# Designing a minibinder against UPF0342 protein EQG49_10970

The target is UPF0342 protein EQG49_10970 from Periweissella.

Target sequence: MVNIYDTANQLERDLRETDEYKALEEAFGTMKADQESYLVFKEFQNAQIEIQQLMSQGQAPDETKMKEWQEIAAKIEKYPLVQALMAHEQAMDVMMRDINAIVTKPMADLYKN

Starting binder sequence: SALEKRREFLEYQRRFLMQMLRFEQGFMRERPGSDQAAADADFHRIPLEMLAEVDAKIAETERKMRQ

A model of the two together, with the target as the first chain:
């Protein structure tokens, strides 16, 4: 009997064993251990979420919101632990994009041309 | 390297600004015949100015990586 959720759970376990995930996990732990870096990271996350919520509601962020985001982004330029974490997040984004392409292929095959 | 990680974060900023520019462009395309001058007003100016600053920092970082 095919149980697609058993396969999905195995994928979750395998993802944890990738070099990309292990690097991300280590970078996060290192950054979180530095309280100042962790607070700056959270500040950046909040600014990003606020803008994304506006856009999801069909609204563009105004100049004040964009300048706030830019100031926090410039602050991160002085926090190499945050920069390292975000670089490893990018590697994970690439992997997740590739996995998504694989798992959506059956539907893509049906609608090709 | 520290310079490579800095370059990656600057590229992240660039992609976020491009997302903002594409959002504005897509929104204006939903209303054919709308005033294009209004679509190009201050909303595009701010992300475009920030994009130019980020591109300059990327170029500077890449020069340092070659030293």
């Amino acid at each position: 009997m095919v149980n697609i959720y058993d396969t999905a759970n195995q994928l979750e376990r395998d993802l944890r064993e990738t070099d990309e995930y292990k690097a991300l996990e280590e970078a996060f732990g290192t950054m979180k251990a530095d309280q100042e870096s962790y607070l700056v990271f959270k500040e950046f996350q909040n600014a990003q979420i606020e803008i994304q919520q506006l856009m999801s509601q069909g609204q563009a962020p105004d100049e004040t919101k964009m300048k706030e985001w830019q100031e926090i982004a410039a602050k991160i330029e002085k926090y190499p632990l945050v920069q390292a974490l975000m670089a490893h997040e990018q590697a994970m984004d690439v992997m997740m994009r590739d996995i998504n392409a694989i798992v959506t292929k059956p539907m893509a095959d049906l609608y090709k041309n | 390297s520290a310079l490579e990680k800095r370059r990656e974060f600057l590229e992240y900023q660039r992609r976020f600004l491009m997302q903002m520019l594409r959002f504005e462009q897509g929104f204006m395309r939903e209303r054919p015949g709308s005033d294009q001058a209004a679509a190009d007003a201050d909303f595009h100016r701010i992300p475009l100015e920030m994009l130019a600053e980020v591109d300059a920092k990327i170029a500077e970082t890449e020069r340092k990586m070659r030293q």

All structures and binding changes here are computed predictions for each variant, not measurements.

## Round 1: K5I

What happens when K5I replaces a lysine early in the binder's first helix with isoleucine?

Prediction: Computed binding is improved. K5 rests against target A84, and I5 keeps that contact while also reaching target Q83. A branched hydrocarbon probably covers this patch of helix better than a flexible, charged chain does. K5I is carried forward.

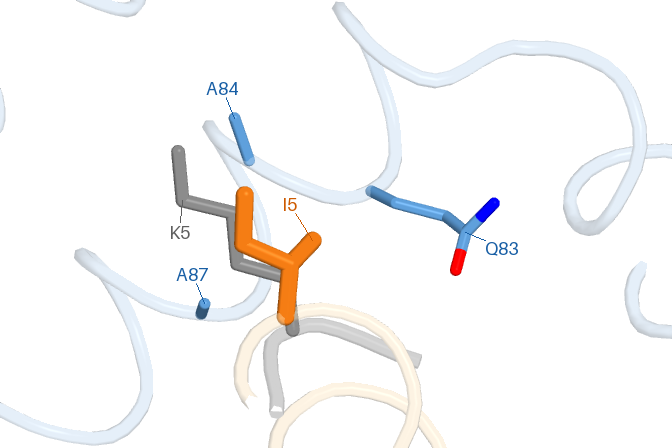
K5I beside target Q83, A84 and A87, with the old side chain in gray, the new one in orange and target residues in blue. In every panel, a dashed line is a polar contact in that particular model; the text goes by what most predictions agree on, which may be fewer bonds.

## Round 2: F9T

One turn along the helix, how does F9T, from an aromatic ring to a small polar side chain, compare with the best design so far?

Prediction: Modelled binding is about the same. F9 lies among target F44, A73, I76, Q83 and M86, whereas T9 meets target E77 in a shifted pose. The binder loses contacts with target Q48, A84 and A87 but forms new ones with Q52, M55 and S56, which may compensate. F9 stays.

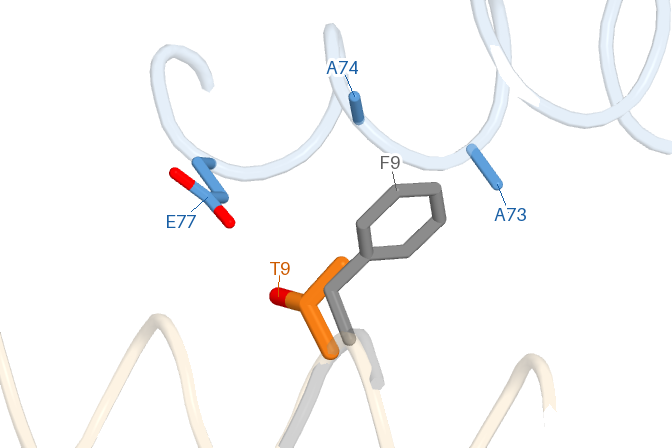
F9T near target A73, A74 and E77, with the old binder laid onto the new pose.

## Round 3: F9R

And if the same position takes a long, positively charged side chain, as in F9R?

Prediction: The calculation strongly disfavors it. Where F9 sits in a largely nonpolar patch of the target, the arginine variant cannot be placed with confidence. The cost of burying a charge beside target I76 and M86 is a plausible cause. F9 is kept.

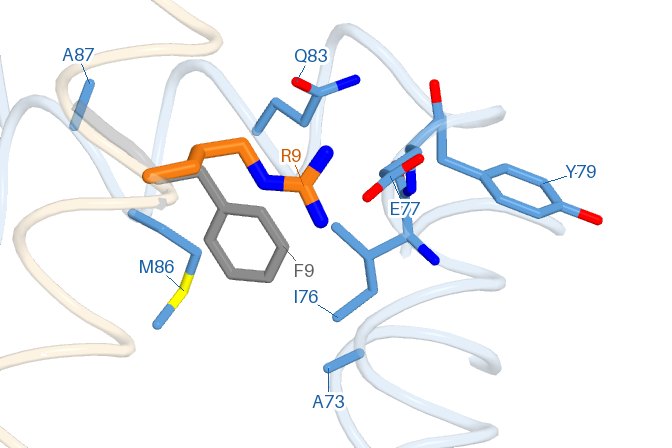
F9R laid onto the earlier design's pose, with target A73, I76, E77, Y79, Q83, M86 and A87.

## Round 4: R6Y

What does R6Y do by exchanging a charge on the first helix for an aromatic ring?

Prediction: Expected binding is greatly reduced. R6 forms a salt bridge with target E77, and with tyrosine no reliable pose emerges. The lost charge, the bulky ring or both could be responsible, and this substitution cannot separate them. The binder retains R6.

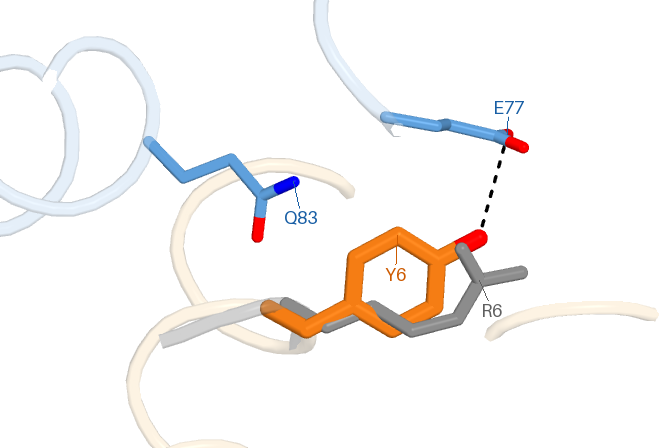
R6Y with target E77 and Q83.

## Round 5: F23Q

Toward the far end of the first helix, how does F23Q, from phenylalanine to glutamine, fare?

Prediction: The change is computed to be favorable. Both side chains lean on target M55, so the contacts alone do not explain the gain. A slimmer, more flexible chain may fit more easily beside that methionine. F23Q joins the best design so far.

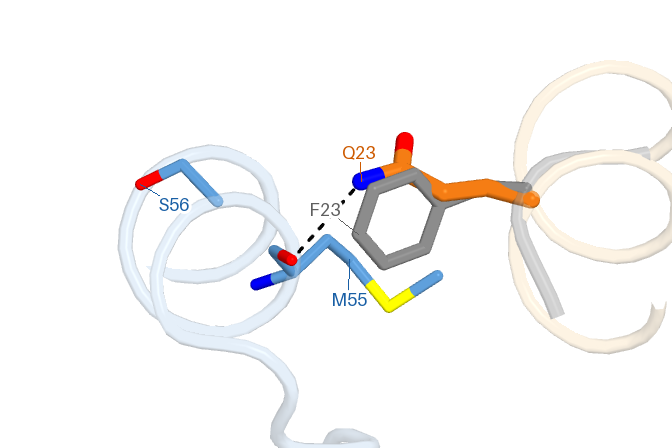
F23Q beside target M55 and S56.

## Round 6: E8G/M20L/F43L

What follows from E8G/M20L/F43L, with two substitutions in the first helix and one in the second?

Prediction: The combination is favored by the calculation. E8 lies against target A87, while G8 only grazes A87 and Q90. M20 contacts target I51 and M66, and L20 meets M55, P61 and M66, keeping a hydrophobic side chain on a hydrophobic surface. F43 covers target A60, P61 and M66, whereas L43 touches A60 and D62.

Elsewhere, binder E11 gains target Q90 and binder M50 gains target W69, while binder Q13 loses target A73. No single substitution can take the credit, and all three are carried forward.

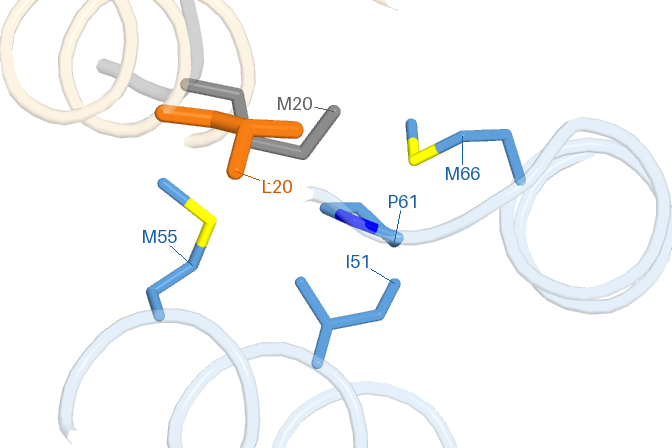
M20L among target I51, M55, P61 and M66.

## Round 7: E11L

Does it matter if E11L turns an acidic residue of the first helix into a hydrophobic one?

Prediction: Computed binding is essentially unchanged. Either side chain rests on target Q90, which suggests that this contact needs no charge. Among other adjustments, binder L20 trades target M55 and P61 for I51, and binder F16 picks up target Q52. E11 remains.

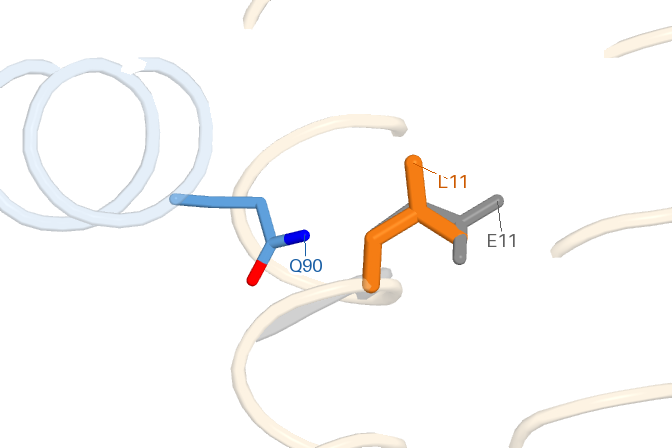
E11L next to target Q90.

## Round 8: R15H

How does the design respond to R15H, a shorter and mostly neutral residue midway along the first helix?

Prediction: The calculation shows no clear preference. R15 makes a hydrogen bond to target Q90 and a salt bridge with target D93, while H15 lies against target R97. New contacts from binder Y12 to target Q90 and from binder Q13 to target A73 may offset the lost polar bonds. R15 is kept.

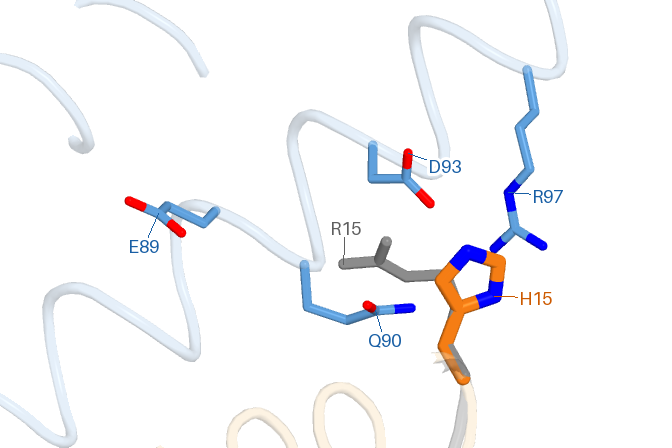
R15H with target E89, Q90, D93 and R97.

## Round 9: L20K

What is the effect of L20K, which brings a lysine into the first helix?

Prediction: It is computed to be highly unfavorable. L20 nestles against target M55, P61 and M66, but the lysine variant has no dependable placement. These nonpolar neighbors probably offer a charged amine nothing to replace the water it would shed. L20 stays.

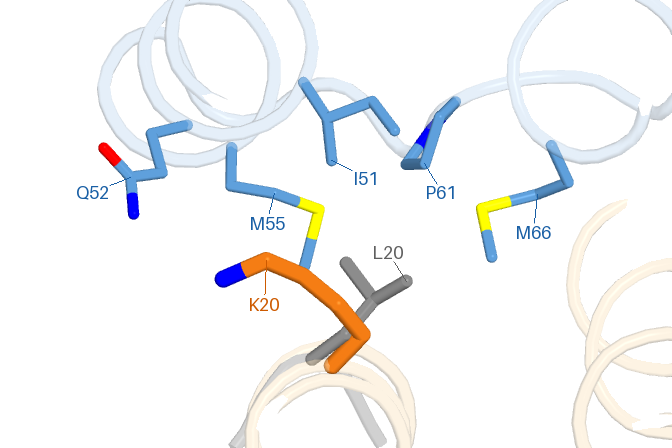
L20K with target I51, Q52, M55, P61 and M66.

## Round 10: R15T

Back at binder position 15, what about the small hydroxyl-bearing side chain of R15T?

Prediction: Modelled binding holds about level. Like arginine, threonine hydrogen-bonds to target Q90, but it gives up the salt bridge with D93. Binder Y12 and Q13 again gain target Q90 and A73, respectively. The bridge appears dispensable, though R15T is not adopted.

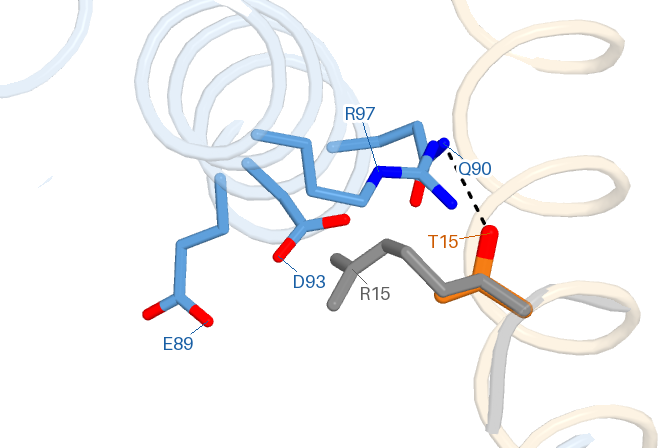
R15T near target E89, Q90, D93 and R97.

## Round 11: I46A

What happens when I46A trims a side chain on the second helix to a methyl group?

Prediction: Expected binding is about the same. I46 contacts target E63 and M66, while A46 only brushes E63. That packing seems to contribute little, perhaps because binder L20 and M50 also cover target M66. The best design so far keeps I46.

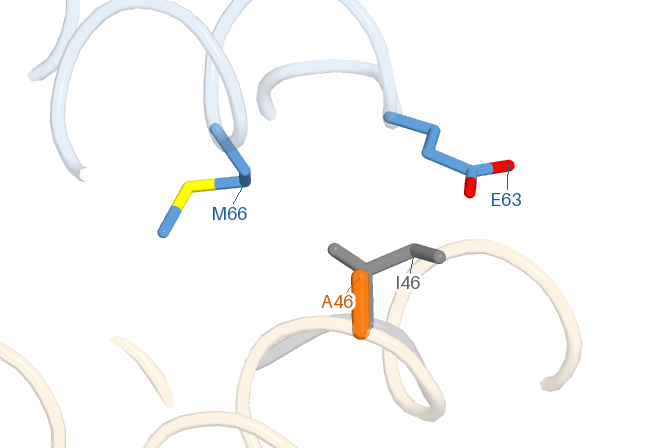
I46A beside target E63 and M66.

## Round 12: R15Q

How does a neutral amide, introduced by R15Q, compare with arginine?

Prediction: It is neither favored nor disfavored by the calculation. Q15 hydrogen-bonds to target R97 in place of arginine's links to Q90 and D93, and binder Y12 gains target Q90. This polar stretch of the target apparently accepts several kinds of polar partner. R15 remains.

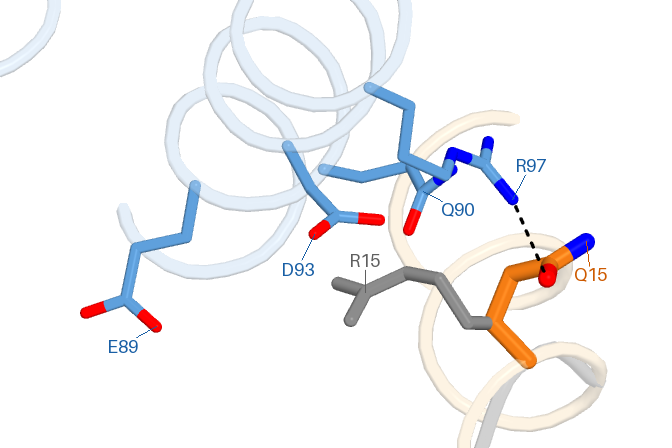
R15Q alongside target E89, Q90, D93 and R97.

## Round 13: P47V

What comes of P47V, which replaces a proline in the second helix with valine?

Prediction: Computed binding is improved. Both residues make only glancing contact with target M66, so the effect is probably indirect. Valine supplies the backbone NH that proline lacks, which may change how the helix settles.

Binder F16, L20 and L43 gain target Q52, I51 and M55, respectively, while binder L20 loses target P61 and binder E24 loses target M55 and A60. P47V is carried forward.

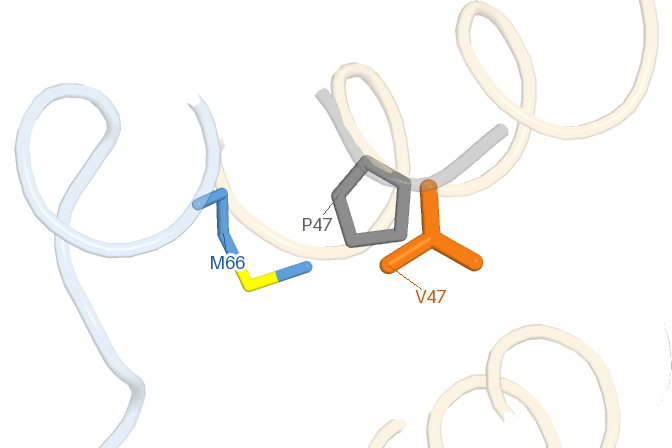
P47V near target M66.

## Round 14: E4P/E11L/L43F

What is the net result of E4P/E11L/L43F, which removes two acids from the first helix and returns a ring to the second?

Prediction: Modelled binding is effectively unchanged. Binder position 4 has no lasting target contact in either form, position 11 stays on target Q90, and position 43 keeps target M55, A60, P61 and M66. Binder I5 gains target A87, while binder L20 loses target M55 and binder R45 loses its salt bridge to target E63. The effects could be small or could cancel, and none of these substitutions is kept.

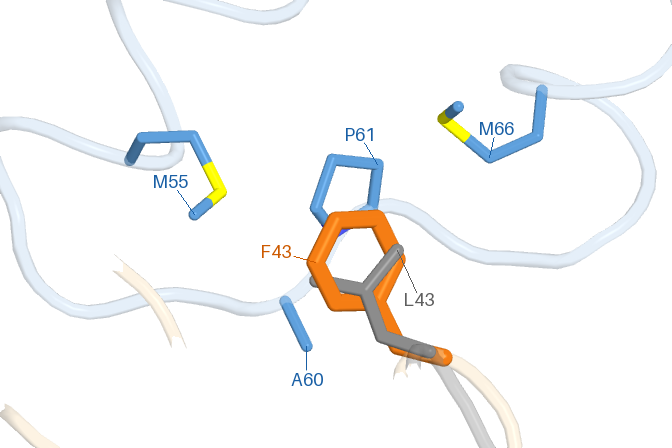
L43F against target M55, A60, P61 and M66.

## Round 15: F9I

How does F9I fare, keeping binder position 9 hydrophobic but making it smaller and branched?

Prediction: Expected binding is reduced. I9 still touches target Q83 and M86 but no longer reaches F44, A73 or I76. The binder also loses packing against target A84, E89 and D93.

Hydrophobicity alone seems insufficient, and the ring's reach probably matters in this pose. Threonine, though smaller still, holds level with a shifted pose and new contacts. F9 stays.

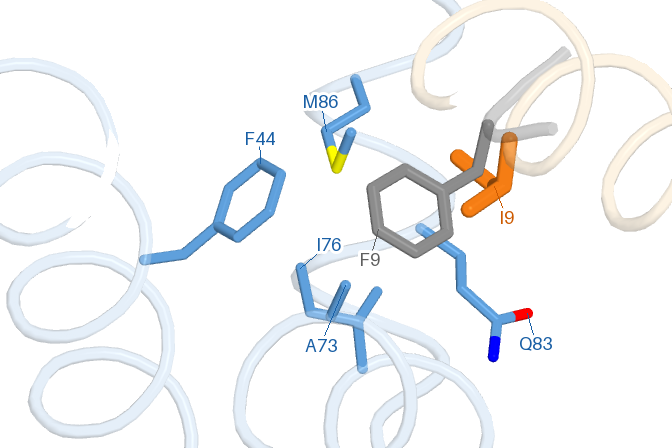
F9I among target F44, A73, I76, Q83 and M86.

## Round 16: Q36N

Early in the second helix, what does Q36N do by shortening an amide side chain by one carbon?

Prediction: The calculation rates the two about equally. Q36 merely skims target G58, in a loop, and N36 makes no persistent contact. There is apparently little at stake here, and Q36 is retained.

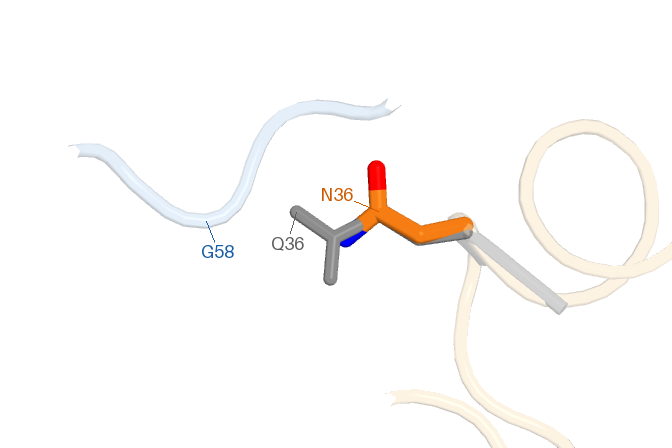
Q36N near target G58.

## Round 17: Q23F

With other positions now changed, what happens if Q23F restores the starting phenylalanine?

Prediction: The reversal is computed to be unfavorable. Binder position 23 contacts target M55 either way, but binder L20 loses that methionine and binder M50 loses target W69. The rigid ring may disturb packing elsewhere, and the preference agrees with round 5. Q23 stays.

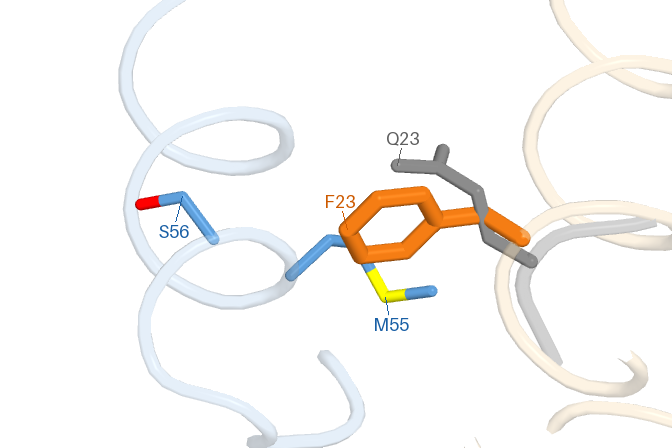
Q23F beside target M55 and S56.

## Round 18: Q23M

Where does Q23M fall, with a side chain that is nonpolar like phenylalanine but flexible like glutamine?

Prediction: Computed binding is about unchanged. Methionine lies against target M55, as glutamine does. Taken together, the variants at this position suggest that shape and flexibility count for more than polarity. The best design so far keeps Q23.

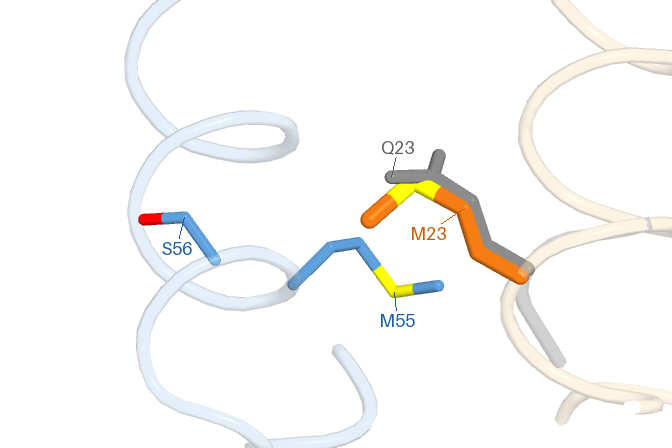
Q23M with target M55 and S56.

## Round 19: R6K

What if R6K exchanges one positive side chain for another in the first helix?

Prediction: Modelled binding is much the same. K6 loses the salt bridge with target E77 and only just reaches Q83, while binder R15 gains packing on target Q90. Since the bridge can go, tyrosine's result in round 4 more likely reflects its ring or the missing positive charge. R6 remains.

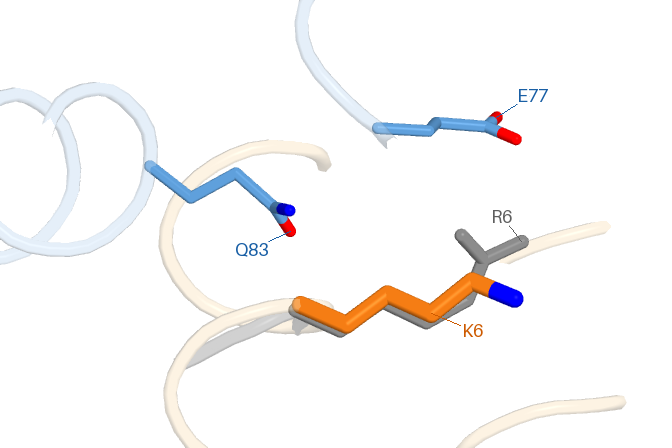
R6K near target E77 and Q83.

## What this target wants from a binder

The best design overall is the one from round 13, carrying K5I/E8G/M20L/F23Q/F43L/P47V. Its predicted binding is greatly improved over the start, and its interface is modelled with confidence.

Final binder sequence: SALEIRRGFLEYQRRFLMQLLRQEQGFMRERPGSDQAAADADLHRIVLEMLAEVDAKIAETERKMRQ

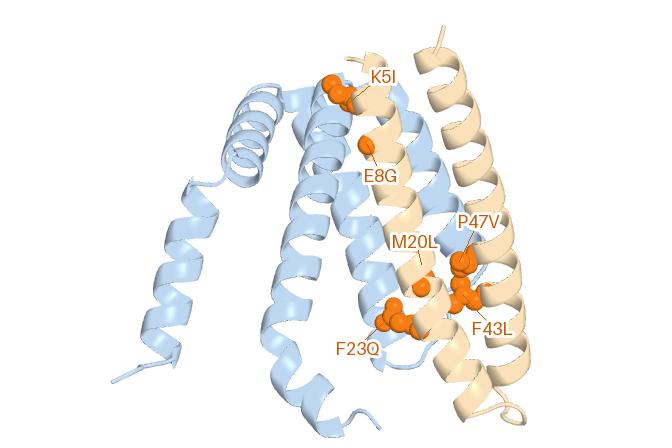
The final complex, with the target in pale blue, the binder in pale orange and side chains that differ from the start as orange spheres.

The predictions favor a hydrophobic face on the binder's first helix, with F9 spanning target F44, A73, I76, Q83 and M86, and L20 against target I51, M55 and M66. Between them, binder Y12, Q13, F16 and L17 cover the surface around target Q48 and W69. From the second helix, L43 meets the target loop at A60 and P61, where phenylalanine also fits, and binder M50 lies over target M66 and W69. Binder positions 12, 13, 16, 17 and 50 are not varied, so their importance is inferred from contacts alone.

Around this core, the calculation prefers isoleucine to lysine at binder position 5, flexible glutamine or methionine at 23, and valine to proline at 47. It accepts either arginine or lysine at 6, and is largely indifferent to the substitutions tried at 11, 15, 36 and 46, even when a salt bridge is lost.

The predictions argue against a positive charge at binder position 9 or 20, tyrosine at 6 and phenylalanine at 23. They also give no reason to shrink F9, since isoleucine is disfavored and threonine only draws level in a different pose.